Side-chain replacements in a minibinder against a pyridoxamine 5'-phosphate oxidase family protein

The target was a pyridoxamine 5'-phosphate oxidase family protein from Halobacteria.

Target sequence: MTQHEPVDLTAEERADRLGTGGVGVLSLDTGTHEPPHAVPVSYGFDPVEEVFYFRLAVGGGSTKGDVNHREAAFVVHEENGDDWWSVVAHGELVRTDEESVSTASLEGLDRVRIPFVDAFEAPPEEISFAFVRLEPHELTGRRSD

Starting minibinder sequence: DESKDFIRFWKKLVEEFEKLVKNSSNPELLTLEGTFISEKNEYRVTLYFKDGKIKPIFKQRRR

Computed backbone of the complex, before any changes:
Amino acid sequence: MTQHEPVDLTAEERADRLGTGGVGVLSLDTGTHEPPHAVPVSYGFDPVEEVFYFRLAVGGGSTKGDVNHREAAFVVHEENGDDWWSVVAHGELVRTDEESVSTASLEGLDRVRIPFVDAFEAPPEEISFAFVRLEPHELTGRRSD
Amino acid sequence: DESKDFIRFWKKLVEEFEKLVKNSSNPELLTLEGTFISEKNEYRVTLYFKDGKIKPIFKQRRR
């Protein structure tokens, strides 16, 4: 008898799996009939506020259009042998520079580690970038049992 | 950890700029620029004040 059903992750288990940062897939609605734009990105995760942070190239960058105030889905998953887990977030992207930058507003970034490495492609020799926040209105996790 | 060191650098730069803004009668004339150098990258942060807000510009280039 097979008794292997996915198990929902608690918030603590999601935070343990996500860590303070890593790599996932960010999916953006294009606002057209075209498929959503999906791109692998590095992320940071604040387990206190349950917020994701991204470092994204801007000004002729690799993402389509302005990401500010766009609804997005973000997926992190990992498979190791027979074990797997996934976390799916839905929420609105907000550029952190839309708000005033202050010592207090940086508390979330102090708790995260966004990998500054090329997880997907070599960076251009010179880029402009921005930090973008996703505060999920839906955040779920699943794992193998 | 390059990302952690960059964030620490940026936080200190913001703290310095907050003091400048607080003590200025016309903070929209102020900018503060800092450079953070890692083994492989050079990061440049420019802070300015506009519309009542402290704003950053981030650039990165490979060394």

All structures were computed, and every binding outcome was inferred from them without any measurement.

The first mutant, E18D, was predicted to leave the stability of the complex essentially unchanged. In the binder's first helix, Glu18 had rested against target Ser102 and hydrogen-bonded to the backbone and side chain of Thr103. The shorter aspartate held no steady contact, and binder Val14 also lost touch with Ser102. These interactions apparently contributed little, and the starting design remained the current lead.

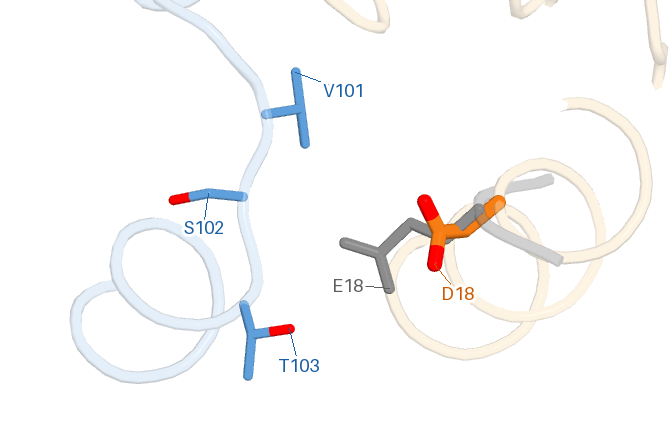
E18D beside target Val101, Ser102 and Thr103, with the old side chain in gray, the new one in orange and target residues in blue. Here and below, any dashes link polar atoms that lie close in one sampled model; the text goes by what most predictions agree on, which may be fewer bonds.

K59R, in the binder's third strand, had no appreciable effect on predicted stability and was not kept. Lysine had hydrogen-bonded to target Ser128, whereas arginine lay against target Glu126. The replacement preserved the positive charge and traded one polar neighbor for another.

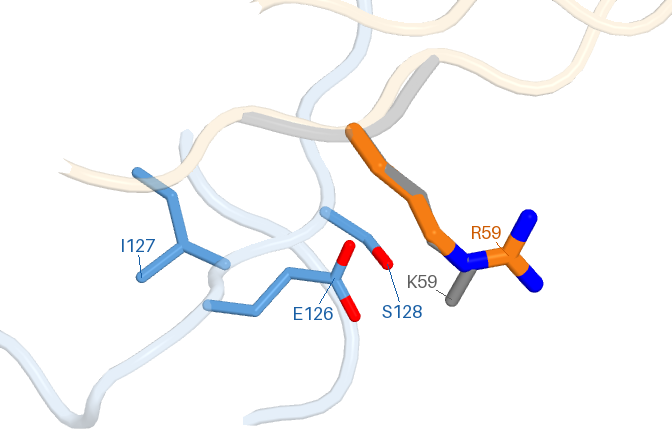
K59R with target Glu126, Ile127 and Ser128.

W10F, in the first helix, was predicted to stabilize the complex. Tryptophan had contacted a hydrophobic patch formed by target Val101, Leu106, Leu109 and Phe131, of which phenylalanine touched only Val101 and Leu106. The contacts alone did not explain the gain, although the smaller ring may have fitted more easily between helix and target. This mutant became the current lead.

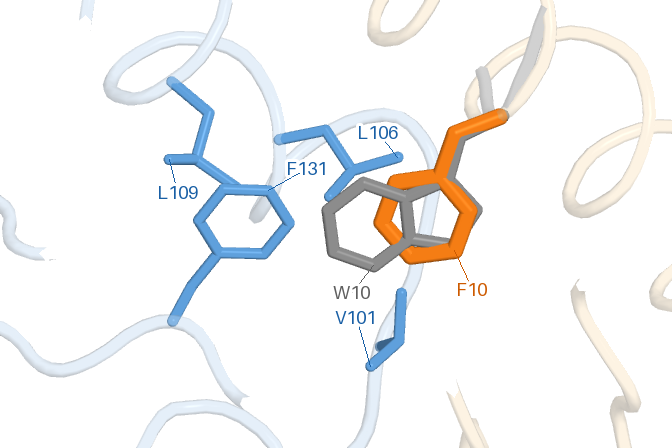
W10F among target Val101, Leu106, Leu109 and Phe131.

Combining Y43L in the second strand with F58I in the third destabilized the modelled complex. Both aliphatic side chains kept the target partners of the rings they replaced: Phe116 and Phe129 for Leu43, and Phe129 and Phe131 for Ile58. Among other shifts, however, binder Ser3 lost its packing against target Phe116, and binder Phe6 against Phe129. The hydrophobic cluster may have loosened, but neither replacement could be blamed individually, and the pair was dropped.

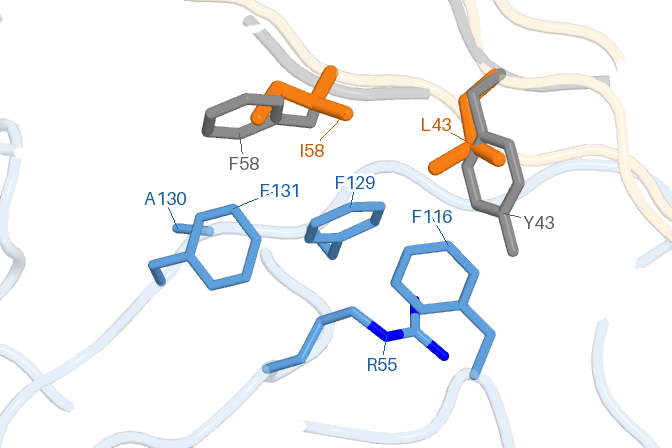
Y43L and F58I with target Arg55, Phe116, Phe129, Ala130 and Phe131.

For F58Y, the prediction was a less stable complex. Tyrosine kept the backbone hydrogen bond to target Phe129 and the packing against Phe129 and Phe131, and it also reached Ala130. Binder Ile7 lost contact with Phe131, though, and binder Lys59 exchanged a salt bridge to target Glu126 for a hydrogen bond to Ser128. The added hydroxyl may have been awkward to accommodate in this nonpolar cluster. Phe58 stayed in the current lead.

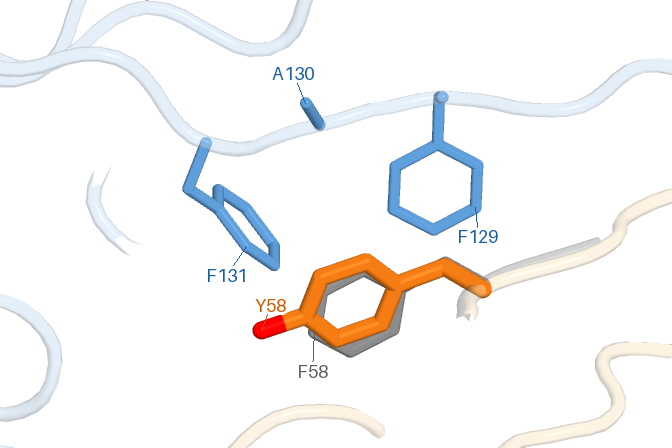
F58Y beside target Phe129, Ala130 and Phe131.

Y43F made little difference to computed stability and was not adopted. Phenylalanine packed against target Phe116 and Phe129 just as tyrosine had, which suggested that the hydroxyl at this position was dispensable.

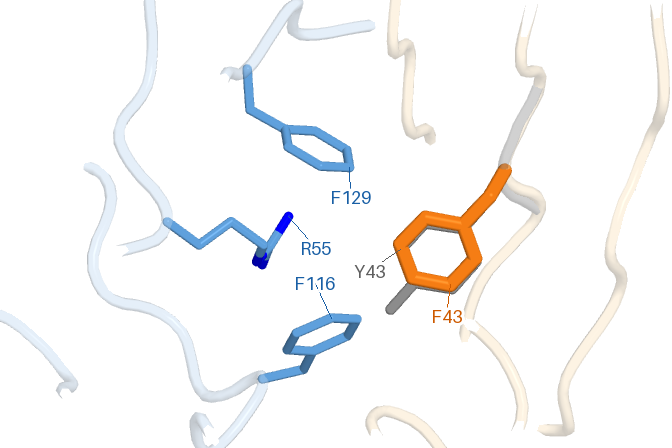
Y43F with target Arg55, Phe116 and Phe129.

The third-strand replacement P56Y was predicted to stabilize the complex. Proline had touched only target Asp97 and Val101. Tyrosine kept these contacts, extended its packing to Thr96 and Ala130, and hydrogen-bonded to Thr96 and to the backbones of Asp97 and Phe131. A ring with a polar tip plausibly suited a site offering both nonpolar surface and hydrogen-bonding partners, and removing proline may also have favored the strand conformation. P56Y joined W10F in the current lead.

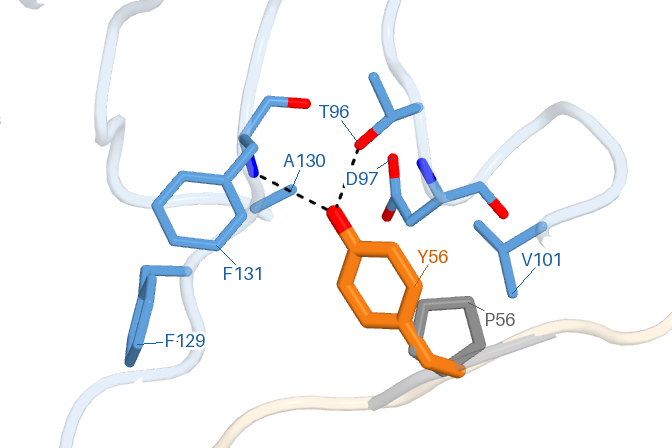
P56Y among target Thr96, Asp97, Val101, Phe129, Ala130 and Phe131.

A mutant carrying F58I and Q60M was predicted to form about as stable a complex as the current lead, which stood. Ile58 kept its contacts with target Phe129 and added a hydrogen bond from its backbone to Ser128, but lost Phe131, which binder Phe10 now touched. Met60 gave up glutamine's hydrogen bond to target Arg55 while retaining the backbone pairing with Ile127 and the packing against Ile127 and Phe129. The gains and losses may have been minor, or may have cancelled.

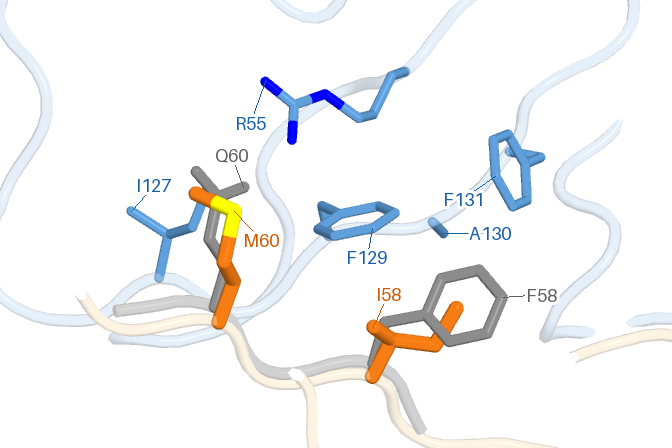
F58I and Q60M with target Arg55, Ile127, Phe129, Ala130 and Phe131.

Together, F6M and Y56R were predicted to destabilize the complex severely, and both were discarded. The binder could not be placed reliably on the target, so its new contacts were unknown. In the current lead, Phe6 had nestled among target Phe116, Phe129 and Phe131, while Tyr56 had bridged target Thr96 and the Phe131 backbone. Exchanging either ring for a flexible side chain, a charged one in the case of arginine, could have been responsible.

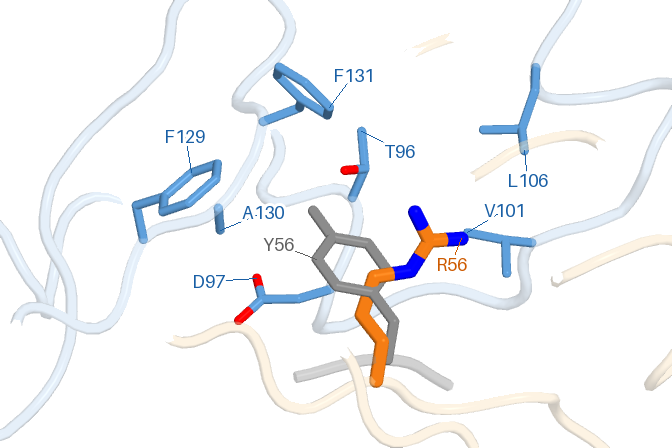
Y56R, with the mutant laid onto the earlier design's pose, near target Thr96, Asp97, Val101, Ala130 and Phe131.

On its own, F58I was neutral for predicted stability, and the current lead was unchanged. Like phenylalanine, isoleucine paired with the backbone of target Phe129 and packed against Phe129 and Phe131. Its backbone also hydrogen-bonded to target Ser128, and binder Phe10 gained contact with Phe131. A branched hydrophobic side chain thus appeared sufficient at position 58.

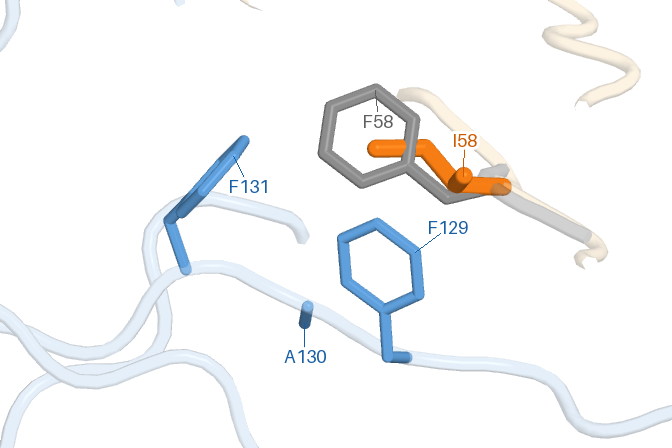
F58I beside target Phe129, Ala130 and Phe131.

Pairing F10I with Q60D strongly destabilized the predicted complex. Binder Phe10 had packed against target Leu106, whereas Ile10 only grazed Leu106 and Phe131. Asp60 formed a salt bridge with target Arg55 in place of glutamine's hydrogen bond and kept the backbone pairing with Ile127, but no longer packed against that residue. Thinner packing at either site, or the cost of placing a charge beside target Phe129, may have outweighed the salt bridge. Neither replacement was retained.

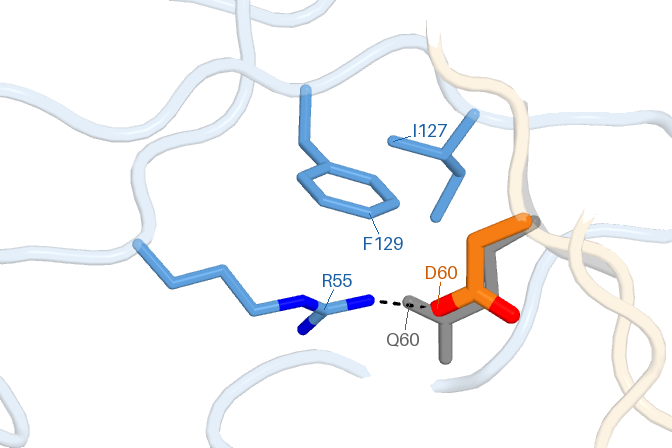
Q60D with target Arg55, Ile127 and Phe129.

The mutant with S3M and K59L was predicted to destabilize the complex greatly and was set aside. Binder Ser3 had hydrogen-bonded to the backbone of target Ile114 and touched Phe116, and binder Lys59 had lain against target Glu126. Both replacements exchanged a polar side chain for a nonpolar one, but no trustworthy binding arrangement emerged, so the loss could not be traced to either.

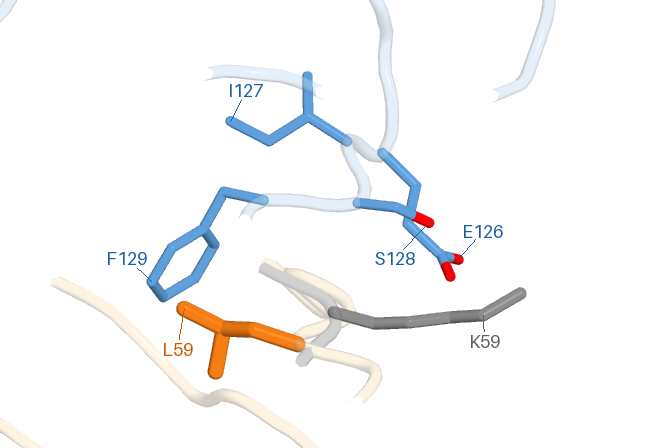
K59L, with the mutant laid onto the earlier design's pose, near target Glu126, Ile127, Ser128 and Phe129.

Q60V neither stabilized nor destabilized the modelled complex appreciably and was not carried forward. Valine lost the hydrogen bond to target Arg55 and the packing against Ile127, but kept the backbone pairing with Ile127, stayed against Phe129 and reached Phe120. The new nonpolar contact may have made up for what was lost.

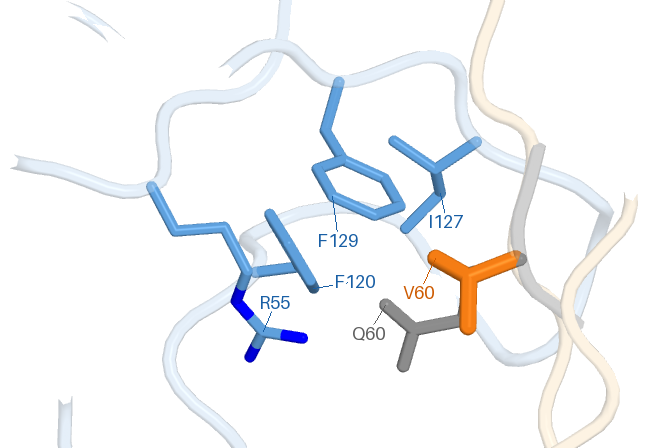
Q60V among target Arg55, Phe120, Ile127 and Phe129.

With D1Q and I54N, the prediction was a large destabilization, and the current lead stood. The binder's N-terminal Asp1 had formed a salt bridge with target Arg113, whereas the neutral glutamine found no lasting partner. In the third strand, Ile54 had hydrogen-bonded through its backbone to target Ser100 and Val101 and packed against Val101, but asparagine merely brushed this loop. Binder Lys11 also lost its packing against target Leu106, as did Val14 and Glu18 against target Ser102. The disturbance therefore seemed to spread to the helix, though the share of each replacement was unresolved.

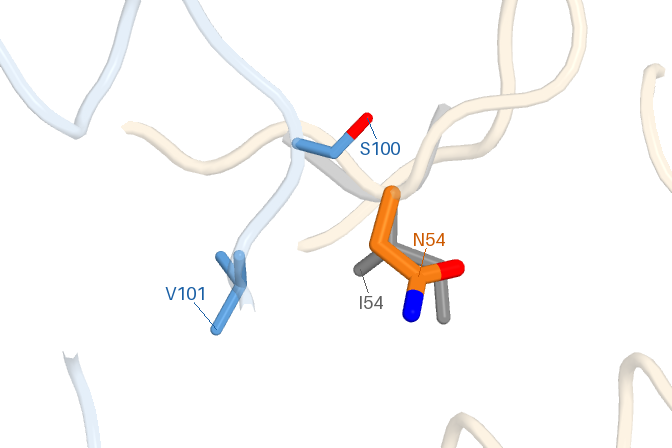
I54N beside target Ser100 and Val101.

S3Y combined with F58I was predicted to stabilize the complex. Near the start of the binder's first helix, serine had reached only target Ile114 and Phe116. Tyrosine packed against Val112, Arg113, Ile114, Phe116 and Phe131, and hydrogen-bonded to the backbone of Leu109 instead of Ile114. Ile58 made the same contacts as when tested alone. Because F58I had been neutral in the same background, the gain probably came from Tyr3 filling space that serine had left open. Both replacements entered the current lead.

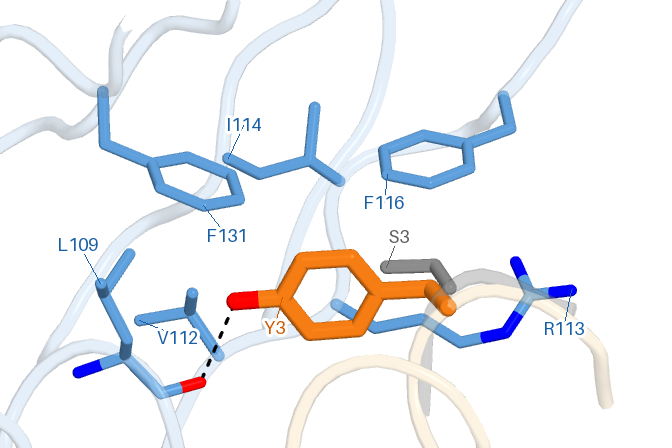
S3Y among target Leu109, Val112, Arg113, Ile114, Phe116 and Phe131.

Y43W destabilized the computed complex and was rejected. Tryptophan kept tyrosine's contact with target Phe116 and reached Arg55, but lost Phe129. Binder Ile58 also ceased to pack against Phe129, and binder Tyr56 against target Thr96, suggesting that the bulkier ring disturbed the seating of the third strand.

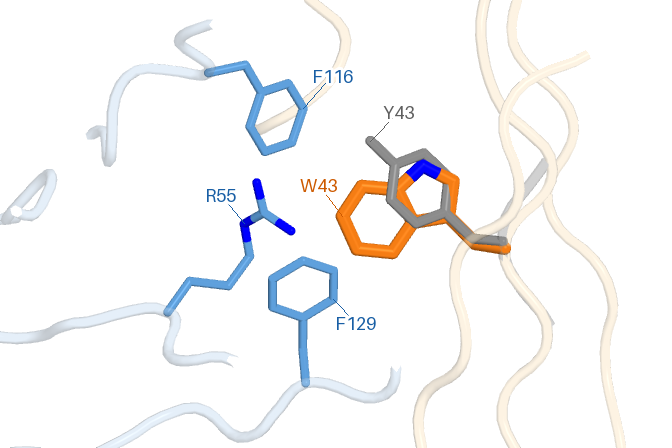
Y43W with target Arg55, Phe116 and Phe129.

The double replacement Y3W and Y56F was predicted to destabilize the complex sharply, so both tyrosines stayed. Trp3 retained the contacts of Tyr3 and added packing against target Leu109 and a hydrogen bond to the Val112 backbone, while binder Ile7 lost contact with target Phe131. Phe56, lacking the hydroxyl, lost the hydrogen bonds to target Thr96 and the Phe131 backbone, along with the contact with Ala130. Those missing bonds offered a plausible explanation, but crowding by tryptophan could not be excluded.

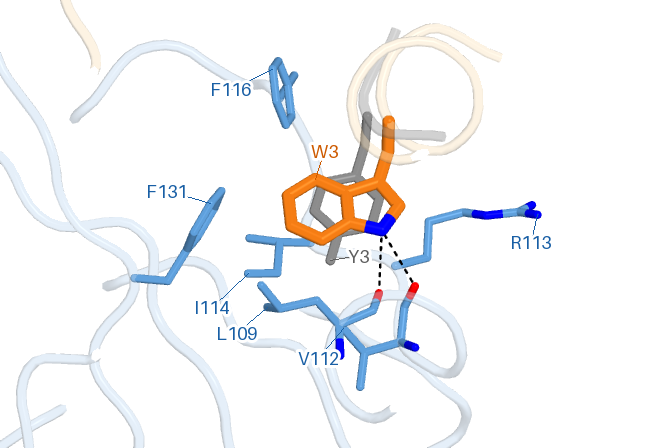
Y3W among target Leu109, Val112, Arg113, Ile114, Phe116 and Phe131.

Q60M alone left predicted stability about where it was and was not kept. Methionine lost the hydrogen bond to target Arg55, preserved the contacts with Ile127 and Phe129, and added Phe120. As with valine, nonpolar packing seemed an adequate substitute for the polar interaction.

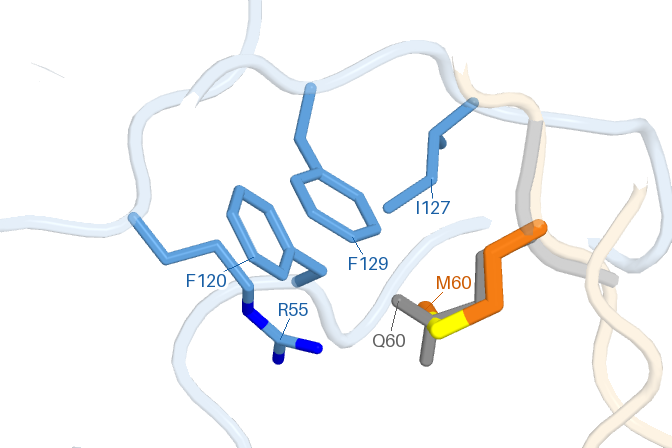
Q60M with target Arg55, Phe120, Ile127 and Phe129.

Y43I together with Q60M produced no clear change in modelled stability, and neither was adopted. Ile43 kept tyrosine's contact with target Phe116 but lost Phe129. Met60 again lacked the bond to target Arg55, and it packed against Phe116 as well as Ile127 and Phe129. A ring at binder position 43 thus appeared unnecessary, at least alongside Met60.

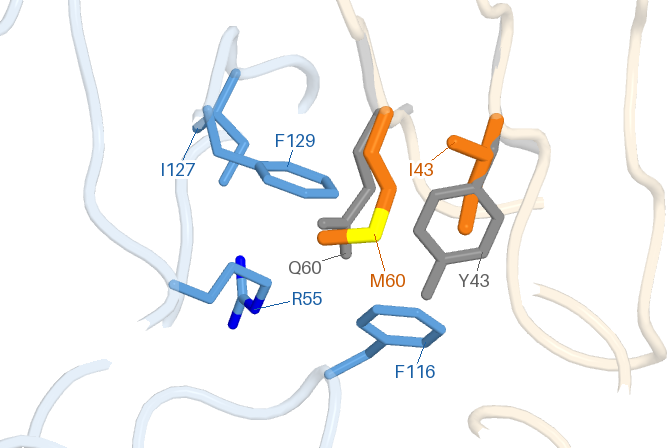
Y43I and Q60M with target Arg55, Phe116, Ile127 and Phe129.

The best design overall carried S3Y, W10F, P56Y and F58I. It was predicted to form a far more stable complex than the starting design, and its interface was modelled with confidence.

Final sequence: DEYKDFIRFFKKLVEEFEKLVKNSSNPELLTLEGTFISEKNEYRVTLYFKDGKIKYIIKQRRR

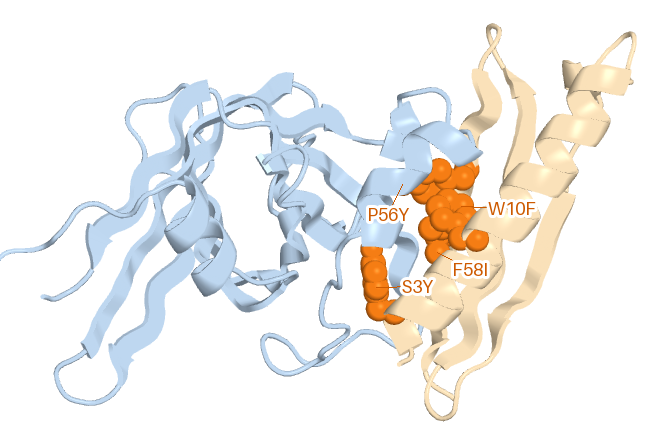
The whole final complex, with the target in pale blue, the binder in pale orange and the side chains that differ from the start as orange spheres.

Overall, the predictions favored a binder that covered target Val101, Leu106, Leu109, Phe116, Phe129 and Phe131 with hydrophobic side chains, while its third strand paired through positions 54, 58 and 60 with the backbones of target Val101, Phe129 and Ile127. Tyrosine was preferred at binder positions 3 and 56, where it combined broad packing with hydrogen bonding to the target backbone, and phenylalanine was preferred to tryptophan at position 10. Position 58 accepted phenylalanine or isoleucine, position 60 accepted glutamine, methionine or valine, and position 43 accepted tyrosine, phenylalanine or, with Met60, isoleucine. Conservative changes at binder Glu18 and Lys59 mattered little.

The predictions disfavored tryptophan at position 43, tyrosine at position 58, and Y43L paired with F58I. The largest predicted losses all came from double replacements, so they argued only tentatively for keeping binder Asp1, Phe6, Phe10, Ile54 and the Tyr56 hydroxyl, and for avoiding methionine or tryptophan at position 3, leucine at 59 and aspartate at 60. Additional contacts or a new salt bridge did not reliably raise predicted stability, which appeared to depend more on each side chain fitting its site without disturbing the packing around it.